An antibody aimed at this site on a CARD domain-containing protein from Percomorphaceae faced a mixed chemical problem. Helices displayed leucine, isoleucine and alanine right beside arginine and glutamate, and a nearby loop carried charges of both signs. The binder had to cover the greasy surface without stranding those charges away from water and without a partner.

Target sequence: MSRLLTVRSQFIERVSEPVLNKLLDKLLQQRVINDQEMESVRSQQSRADKARDVMDTVRRKGREARLLLIAALCEEDRCLSTELNLNEDRLGKSL

Starting antibody Fv: VH: EVQLVESGGGLVQPGGSLRLSCAASGFTIDDYYMHWVRQAPGKGLEWVAYISLDFGDIYYADSVKGRFTISADTSKNTAYLQMNSLRAEDTAVYYCAREQPLDFYPAIAYWGQGTLVTVSS VL: DIQMTQSPSSLSASVGDRVTITCRASQSIGSFLAWYQQKPGKAPKLLIYSATRLQSGVPSRFSGSRSGTDFTLTISSLQPEDFATYYCQQTLFDVHTFGQGTKVEIK

Backbone model:
């Protein structure tokens, strides 16, 4: 979870609207978000604001929600999810 | 090198209390999820509790909720399990454990040697 | 509450056999499942995390797979050091439930 928090700005900048829609569908199906939260995200004007709303809503909901978002992202955007995993602490590779 | 050393186990009467300690070295406990897992003699593994100081996450198994308290002291790099209102079914080897560093893949990669708690009249 | 059901509870096998152990979750846990090996008198050892990923230092004869809520640990060719008890653990929900264990014994 701390990796998702450390790359929050990259998620917001880089996630596409088609991927966001698929993430929202999965998160609703898994009951990570409710209908009101889904509507809030969909009412945002920009892709970046939608991404921000999704990320921040999930972060507030606890560890299970954070893990489910990460799992959904790994399924829907392998390239981005792989880049987010590049900061493994045990390897010190963020130099 | 990651090391976890449990202490504080022993014989205690039903209704009594005991505090287990888990001294950690080779890493800072603030950065990881720390667990307690127990195993009754001849039985399987039972997850007891975890804590993350970084995220403020604390959770307990239903079997110990309200009786056990997990905590940690960052200045001593030590995790604790306060066990109150002990029962015979709490008799077990108690393992302190740390998750692996990959936050996306929760799993317990490091285990202590275990400390035996016996609850008997 | 989520239940993790392992089967079989025990099995007997010979060195060289292919061994398959299953773990079923009572509800969806995605790929948030770990497998552990435990020998008598020792702490458990992590084998597989994220359902399919081999932990560093674990021999390649061990593998994990997932089909929905059914998870499988496979030992492709059983070795003498593999006689142990194996546990699955779900790691998605806050209560990190273990399965009951599967004891692998020499035939």
């Amino acid at each position: 979870m701390s990796r998702l928090l450390t790359v929050r700005s990259q998620f917001i900048e880089r996630v596409s609207e088609p991927v966001l829609n698929k993430l929202l569908d999965k998160l609703l199906q898994q009951r990570v978000i409710n209908d009101q939260e889904m509507e809030s995200v969909r009412s945002q004007q920009s892709r970046a604001d939608k991404a921000r709303d999704v990320m921040d809503t999930v972060r507030r909901k606890g560890r299970e929600a954070r893990l489910l978002l990460i799992a959904a992202l790994c399924e829907e955007d392998r390239c981005l999810s792989t880049e987010l995993n590049l900061n493994e602490d045990r390897l010190g590779k963020s130099l | 090198e990651v090391q976890l050393v449990e202490s504080g186990g022993g014989l205690v009467q039903p209704g009594g209390s005991l505090r287990l300690s888990c001294a950690a070295s080779g890493f800072t406990i603030d950065d990881y999820y720390m667990h307690w897992v127990r195993q009754a003699p001849g039985k399987g593994l039972e997850w007891v509790a975890y804590i993350s100081l970084d995220f403020g996450d604390i959770y307990y198994a239903d079997s110990v909720k309200g009786r056990f308290t997990i905590s940690a002291d960052t200045s001593k790099n030590t995790a604790y399990l306060q066990m109150n209102s002990l029962r015979a079914e709490d008799t077990a080897v108690y393992y302190c454990a740390r998750e692996q560093p990959l936050d996306f893949y929760p799993a317990i990669a490091y285990w202590g040697q275990g400390t035996l708690v016996t609850v008997s009249s | 509450d989520i239940q993790m059901t392992q089967s079989p509870s025990s099995l007997s096998a010979s060195v060289g056999d292919r061994v398959t152990i299953t773990c079923r979750a009572s509800q969806s846990i995605g790929s948030f499942l770990a497998w552990y090996q435990q020998k008598p008198g020792k702490a458990p050892k992590l084998l597989i995390y994220s359902a399919t990923r081999l932990q560093s230092g674990v021999p390649s004869r061990f593998s994990g797979s997932r089909s929905g809520t059914d998870f499988t640990l496979t030992i492709s060719s059983l070795q003498p050091e593999d006689f142990a008890t194996y546990y699955c653990q779900q790691t998605l929900f806050d209560v990190h439930t273990f399965g009951q264990g599967t004891k692998v014994e020499i035939k």

Every structure and binding effect described here was computed, and none was measured. H: and L: mark the antibody's heavy and light chains, and residues without a prefix belong to the target. Numbering runs sequentially along each chain and follows no antibody scheme. Each variant was built on, and compared with, the best design so far, called the reference.

## Variant 1: H:P106R

H:P106, in CDR-H3 of the starting design, rested against R63 and L67. With arginine there, predicted affinity was far lower than that of the reference. No reliable bound arrangement emerged. A long cation probably fitted poorly between another arginine and a leucine, and the loop may also have missed proline's rigidity.

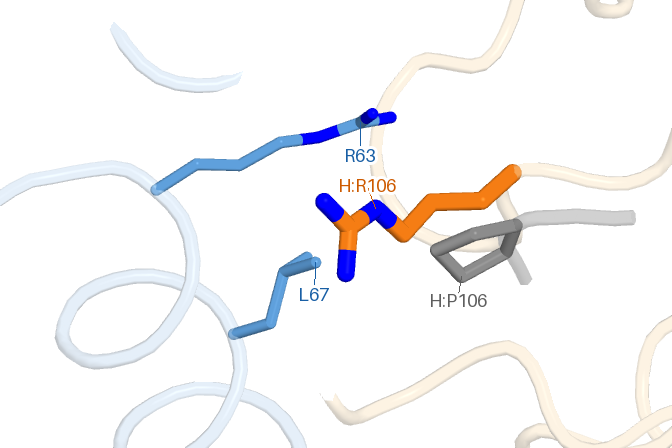
H:P106R is shown with R63 and L67, with the old side chain gray, the new one orange and target residues blue, as in all the close-ups. Throughout, dashed lines are the polar contacts of just the one model drawn; some don't hold up in repeat predictions, and the text doesn't count them.

## Variant 2: H:E99Y

H:E99, also in CDR-H3, formed a salt bridge with R63. By the model's reckoning, the tyrosine variant was a weaker binder than the reference. H:Y99 found no lasting contact, while R63 left H:P106 for L:D94 and the backbones of L:T91 and L:L92. Since the arginine found other partners, the cost may have come from accommodating a bulky ring.

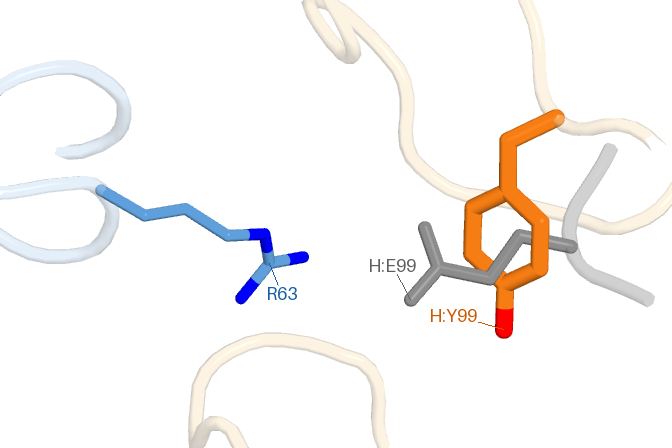
H:E99Y is shown with the target's R63.

## Variant 3: H:E99Q

Glutamine offered the shape of the R63-binding glutamate without its charge. The predicted effect on target engagement was about neutral, and the reference was retained. H:Q99 had no persistent contact, and R63 again traded H:P106 for the same light-chain backbone, this time also meeting H:Y50. Together, the two variants suggested that size mattered more here than the salt bridge.

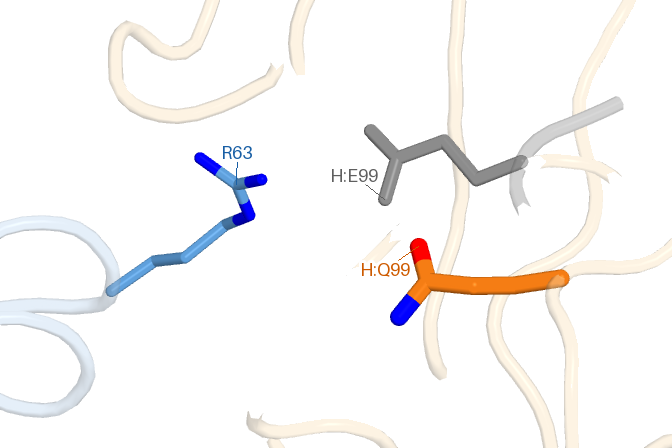
H:E99Q is shown beside R63.

## Variant 4: H:L102R and L:F32D

H:L102 lay against E88, and L:F32, in CDR-L1, covered L67 and A71. In terms of predicted binding, this pair was a large step backward from the reference. The complex could not be placed with confidence. A carboxylate facing the nonpolar helix surface was a plausible cause, although the two substitutions were not separated.

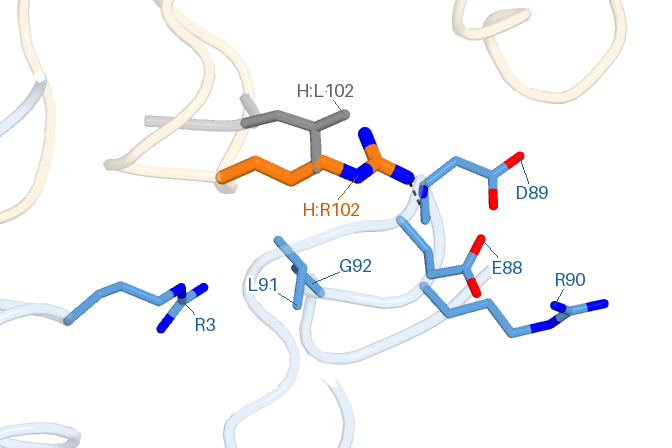
H:L102R is shown with R3 and the target loop from E88 to G92.

## Variant 5: H:Y33R

H:Y33, in CDR-H1, leaned on R63. The arginine variant's computed affinity fell far below that of the reference, and it had no dependable pose. Positive charge close to R63 and R66 was probably repelled, whereas an aromatic ring can lie comfortably along an arginine.

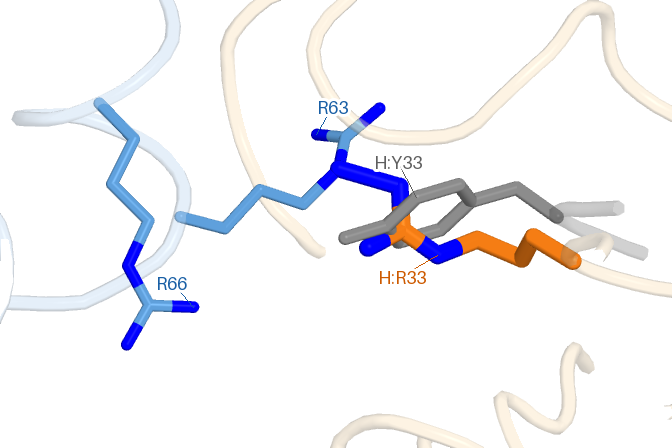
H:Y33R is shown with R63 and R66.

## Variant 6: H:D103E and L:T91V

H:D103 only grazed R3 and L67, and L:T91 only grazed L67. The model judged this variant a stronger binder, and it became the reference.

H:E103 formed a salt bridge with R66, hydrogen-bonded to S2 and the backbone of R3, and lay against S2 and R90. L:V91 remained marginal. The pose shifted, bringing H:D31, H:D54 and H:F55 onto R90, while H:D57 lost its bridge to R66. Glutamate's extra methylene probably let its carboxylate reach these partners, though this pair alone could not assign the credit.

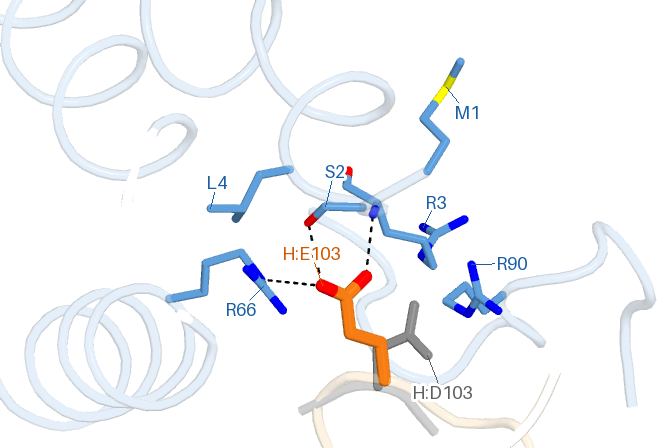
H:D103E is shown with M1 through L4, R66 and R90.

## Variant 7: H:F55Q, H:L102R, H:Y105D and L:H96W

In the new reference, H:F55 touched S2, R66 and R90, H:L102 touched D89, H:Y105 touched N87, and L:H96 brushed R63. The four substitutions left modelled engagement comparable to that of the reference, and were not carried forward.

H:Q55 kept only S2 and H:D105 had no stable contact, but H:R102 hydrogen-bonded to the N87 backbone. L:W96 stayed peripheral, and R66 switched from H:E103 to H:D57. Gains and losses may have cancelled. Arginine at H:102 was apparently tolerable, at least in this setting.

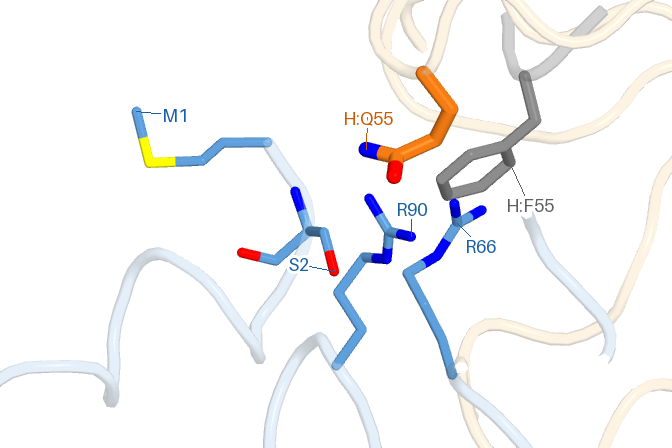
H:F55Q is shown with M1, S2, R66 and R90.

## Variant 8: H:L102E

This substitution placed an acid where leucine had lain against D89. For predicted binding, it was a step back from the reference. H:E102 gained a salt bridge with R3, but the pose moved: L:R53 met E88 and D89, while H:D31, H:D54 and H:F55 all lost R90. Repulsion from the acidic loop may have driven the rearrangement, which apparently cost more than the new bridge repaid.

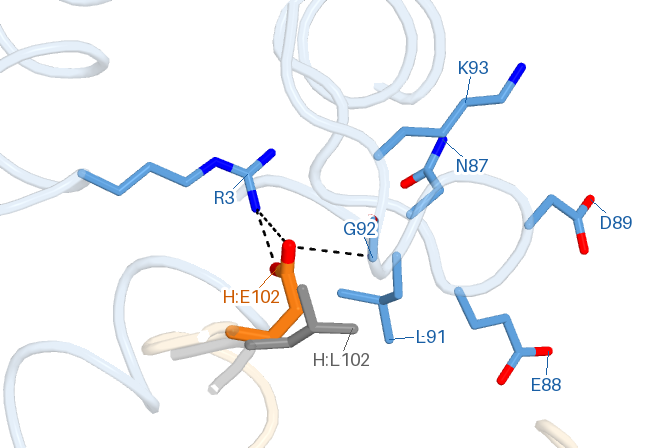
H:L102E is shown with R3 and nearby loop residues, including E88 and D89.

## Variant 9: H:F55Y, L:L92D, L:F93Y and L:D94S

H:F55 contacted S2, R66 and R90. In CDR-L3, L:L92 covered L67 and L68, L:F93 rested on E64, and L:D94 sat near the like charge of E64. The variant's predicted affinity was much lower than that of the reference, and no trustworthy complex was obtained. L:L92D was the likeliest suspect, since it put an acid against two leucines and near E64, but it was not tested alone.

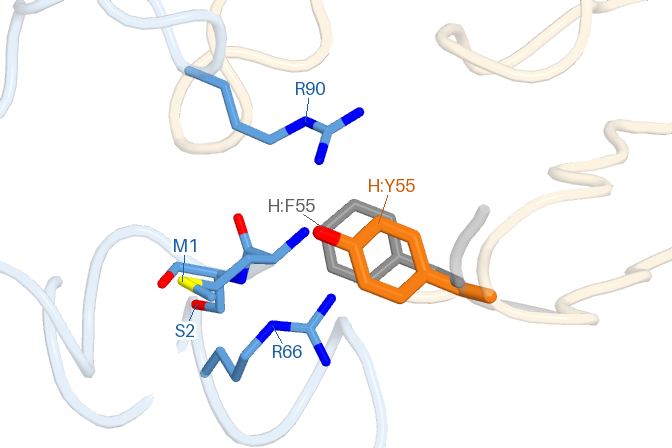
H:F55Y is shown with M1, S2, R66 and R90, with the variant laid onto the earlier design's pose.

## Variant 10: H:F55G, H:L102Y, H:F104Y and L:F32Y

Besides H:F55 at R90 and H:L102 at D89, this set altered H:F104, which nestled among R3, L4, I70 and L86, and L:F32, over L67 and A71. By the model's estimate, it bound more weakly than the reference.

H:Y104 and L:Y32 kept their predecessors' contacts, and L:Y32 added a hydrogen bond to the L67 backbone. H:G55 lost touch with the target, however, and H:Y102 merely skimmed L91. The pose shifted, and H:D31 and H:D54 released R90. As in variant 8, a loosened hold on that arginine may explain the result.

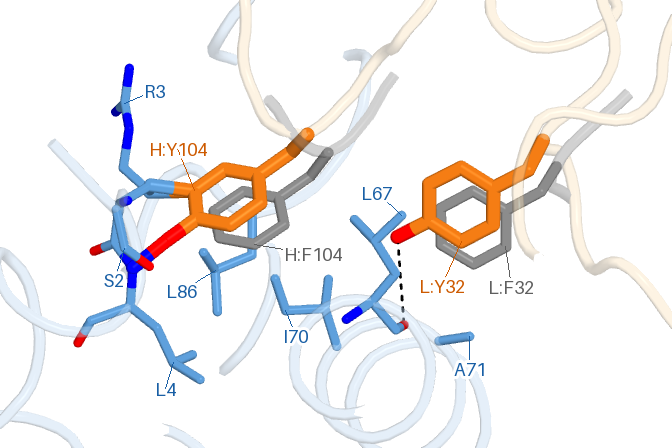
H:F104Y and L:F32Y are shown with target residues including L4, L67, I70, A71 and L86.

## Variant 11: H:D57E

H:D57, in CDR-H2, now lay at the very edge of contact with R63 and R66. Lengthening it to glutamate improved predicted engagement, and this variant became the reference. H:E57 formed a salt bridge with R66, H:Y33 gained a hydrogen bond to the same arginine, and L:L92 touched E64. With the charge unchanged, added reach was the likely explanation.

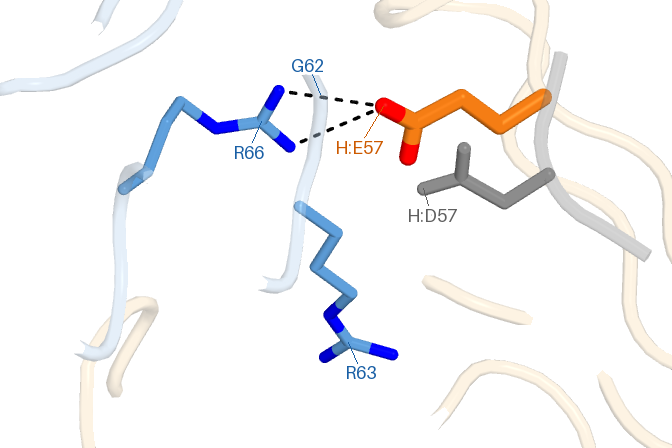
H:D57E is shown with G62, R63 and R66.

## Variant 12: L:G30Y, L:F32Q, L:R53S and L:D94N

L:G30 and L:D94 had no regular target contacts, L:F32 covered L67 and A71, and L:R53 hydrogen-bonded to N87. In terms of computed binding, the set was an improvement, and all four substitutions entered the reference.

L:Y30 spread across K26, L68, A71, A72 and E75, and L:N94 hydrogen-bonded to E64 through both backbone and side chain. The framework residue L:R66 gained a salt bridge with E75. L:Q32 made only glancing contact, and L:S53 nothing steady. Covering fresh helix surface and offering E64 an amide in place of an acid plausibly outweighed those losses, but no single substitution could be credited.

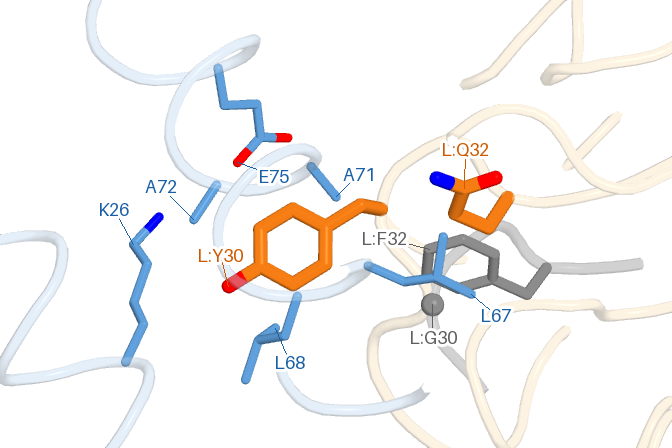
L:G30Y and L:F32Q are shown with K26, L67, L68, A71, A72 and E75.

## Variant 13: H:E103D

This substitution restored aspartate where glutamate engaged S2, R3, R66 and R90, while leaving L:V91 in place. Predicted affinity was lower than that of the reference. H:D103 made only faint contacts, without the hydrogen bonds or salt bridge, and H:D31 and H:Y32 lost L91. This isolated the value of the longer side chain and supported H:D103E as a source of the gain in variant 6.

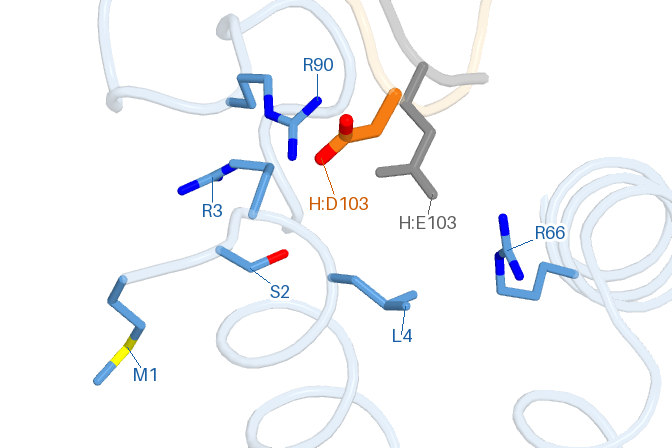
H:E103D is shown with M1 through L4, R66 and R90.

## Variant 14: H:P101F and L:H96Q

H:P101 lay against D89 and shared a backbone-to-backbone hydrogen bond with R90, while L:H96 brushed R63. The model rated this variant a far weaker binder than the reference. H:F101 still touched D89, but the backbone bond disappeared, as did the hold of H:D31 on R90 and of H:D31 and H:Y32 on L91. L:Q96 remained peripheral. Proline may have shaped CDR-H3 to meet the target loop, though a contribution from L:H96Q could not be excluded.

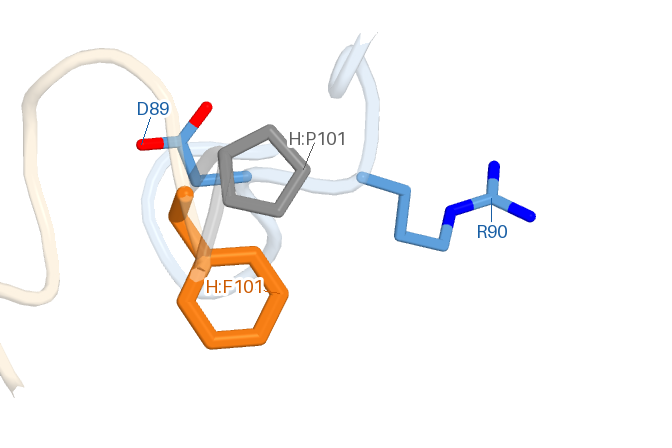
H:P101F is shown with D89 and R90.

## Variant 15: H:D31W

H:D31 touched L91 and hydrogen-bonded to R90 through its own backbone. With tryptophan there, predicted engagement was essentially unchanged, and the reference stood. H:W31 preserved both contacts, probably because a backbone hydrogen bond asks little of the side chain.

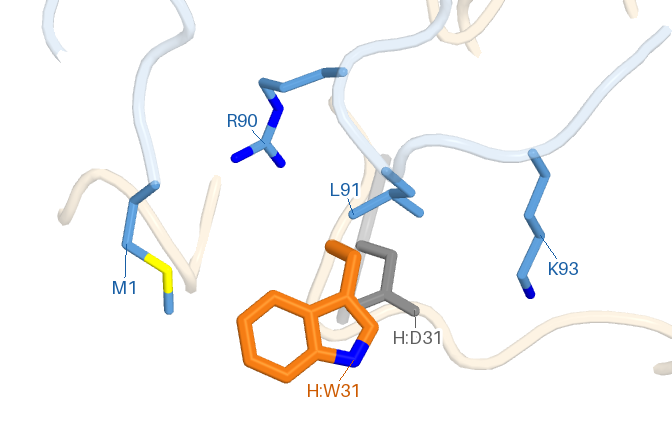
H:D31W is shown with M1, R90, L91 and K93.

## What the predictions favored

The best design was variant 12, carrying H:D57E, H:D103E, L:G30Y, L:F32Q, L:R53S, L:T91V and L:D94N. It had a confidently modelled interface and was predicted to bind far better than the starting antibody.

Final sequence: VH: EVQLVESGGGLVQPGGSLRLSCAASGFTIDDYYMHWVRQAPGKGLEWVAYISLDFGEIYYADSVKGRFTISADTSKNTAYLQMNSLRAEDTAVYYCAREQPLEFYPAIAYWGQGTLVTVSS VL: DIQMTQSPSSLSASVGDRVTITCRASQSIYSQLAWYQQKPGKAPKLLIYSATSLQSGVPSRFSGSRSGTDFTLTISSLQPEDFATYYCQQVLFNVHTFGQGTKVEIK

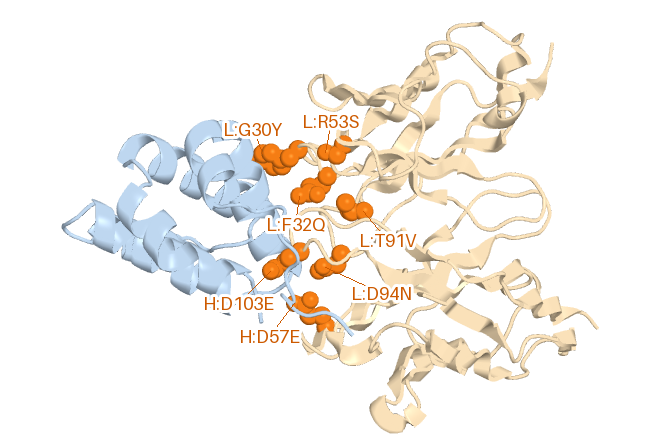
The final complex is shown with the target pale blue, the binder pale orange and side chains that differ from the start as orange spheres.

The predictions most clearly favored acids long enough to reach R66: glutamate at H:57 and H:103, the latter also engaging the target's N-terminus. They favored designs that held the R90 loop through H:D54, H:F55 and the backbones of H:31 and H:P101. Nonpolar and aromatic side chains covered the helices, with H:F104 at L4 and I70, H:P106 and L:L92 at L67, and H:Y33 along R63. The best design also placed tyrosine at L:30 and an amide at L:94, facing E64, although these were assessed only within a group.

Glutamine was tolerated at H:99 and tryptophan at H:31. The predictions disfavored arginine at H:33 or H:106 beside R63, tyrosine at H:99, and glutamate at H:102 beside the acidic loop. Less certainly, because other substitutions came along, they argued against replacing H:P101 or putting aspartate at L:32 or L:92, against the target's hydrophobic face.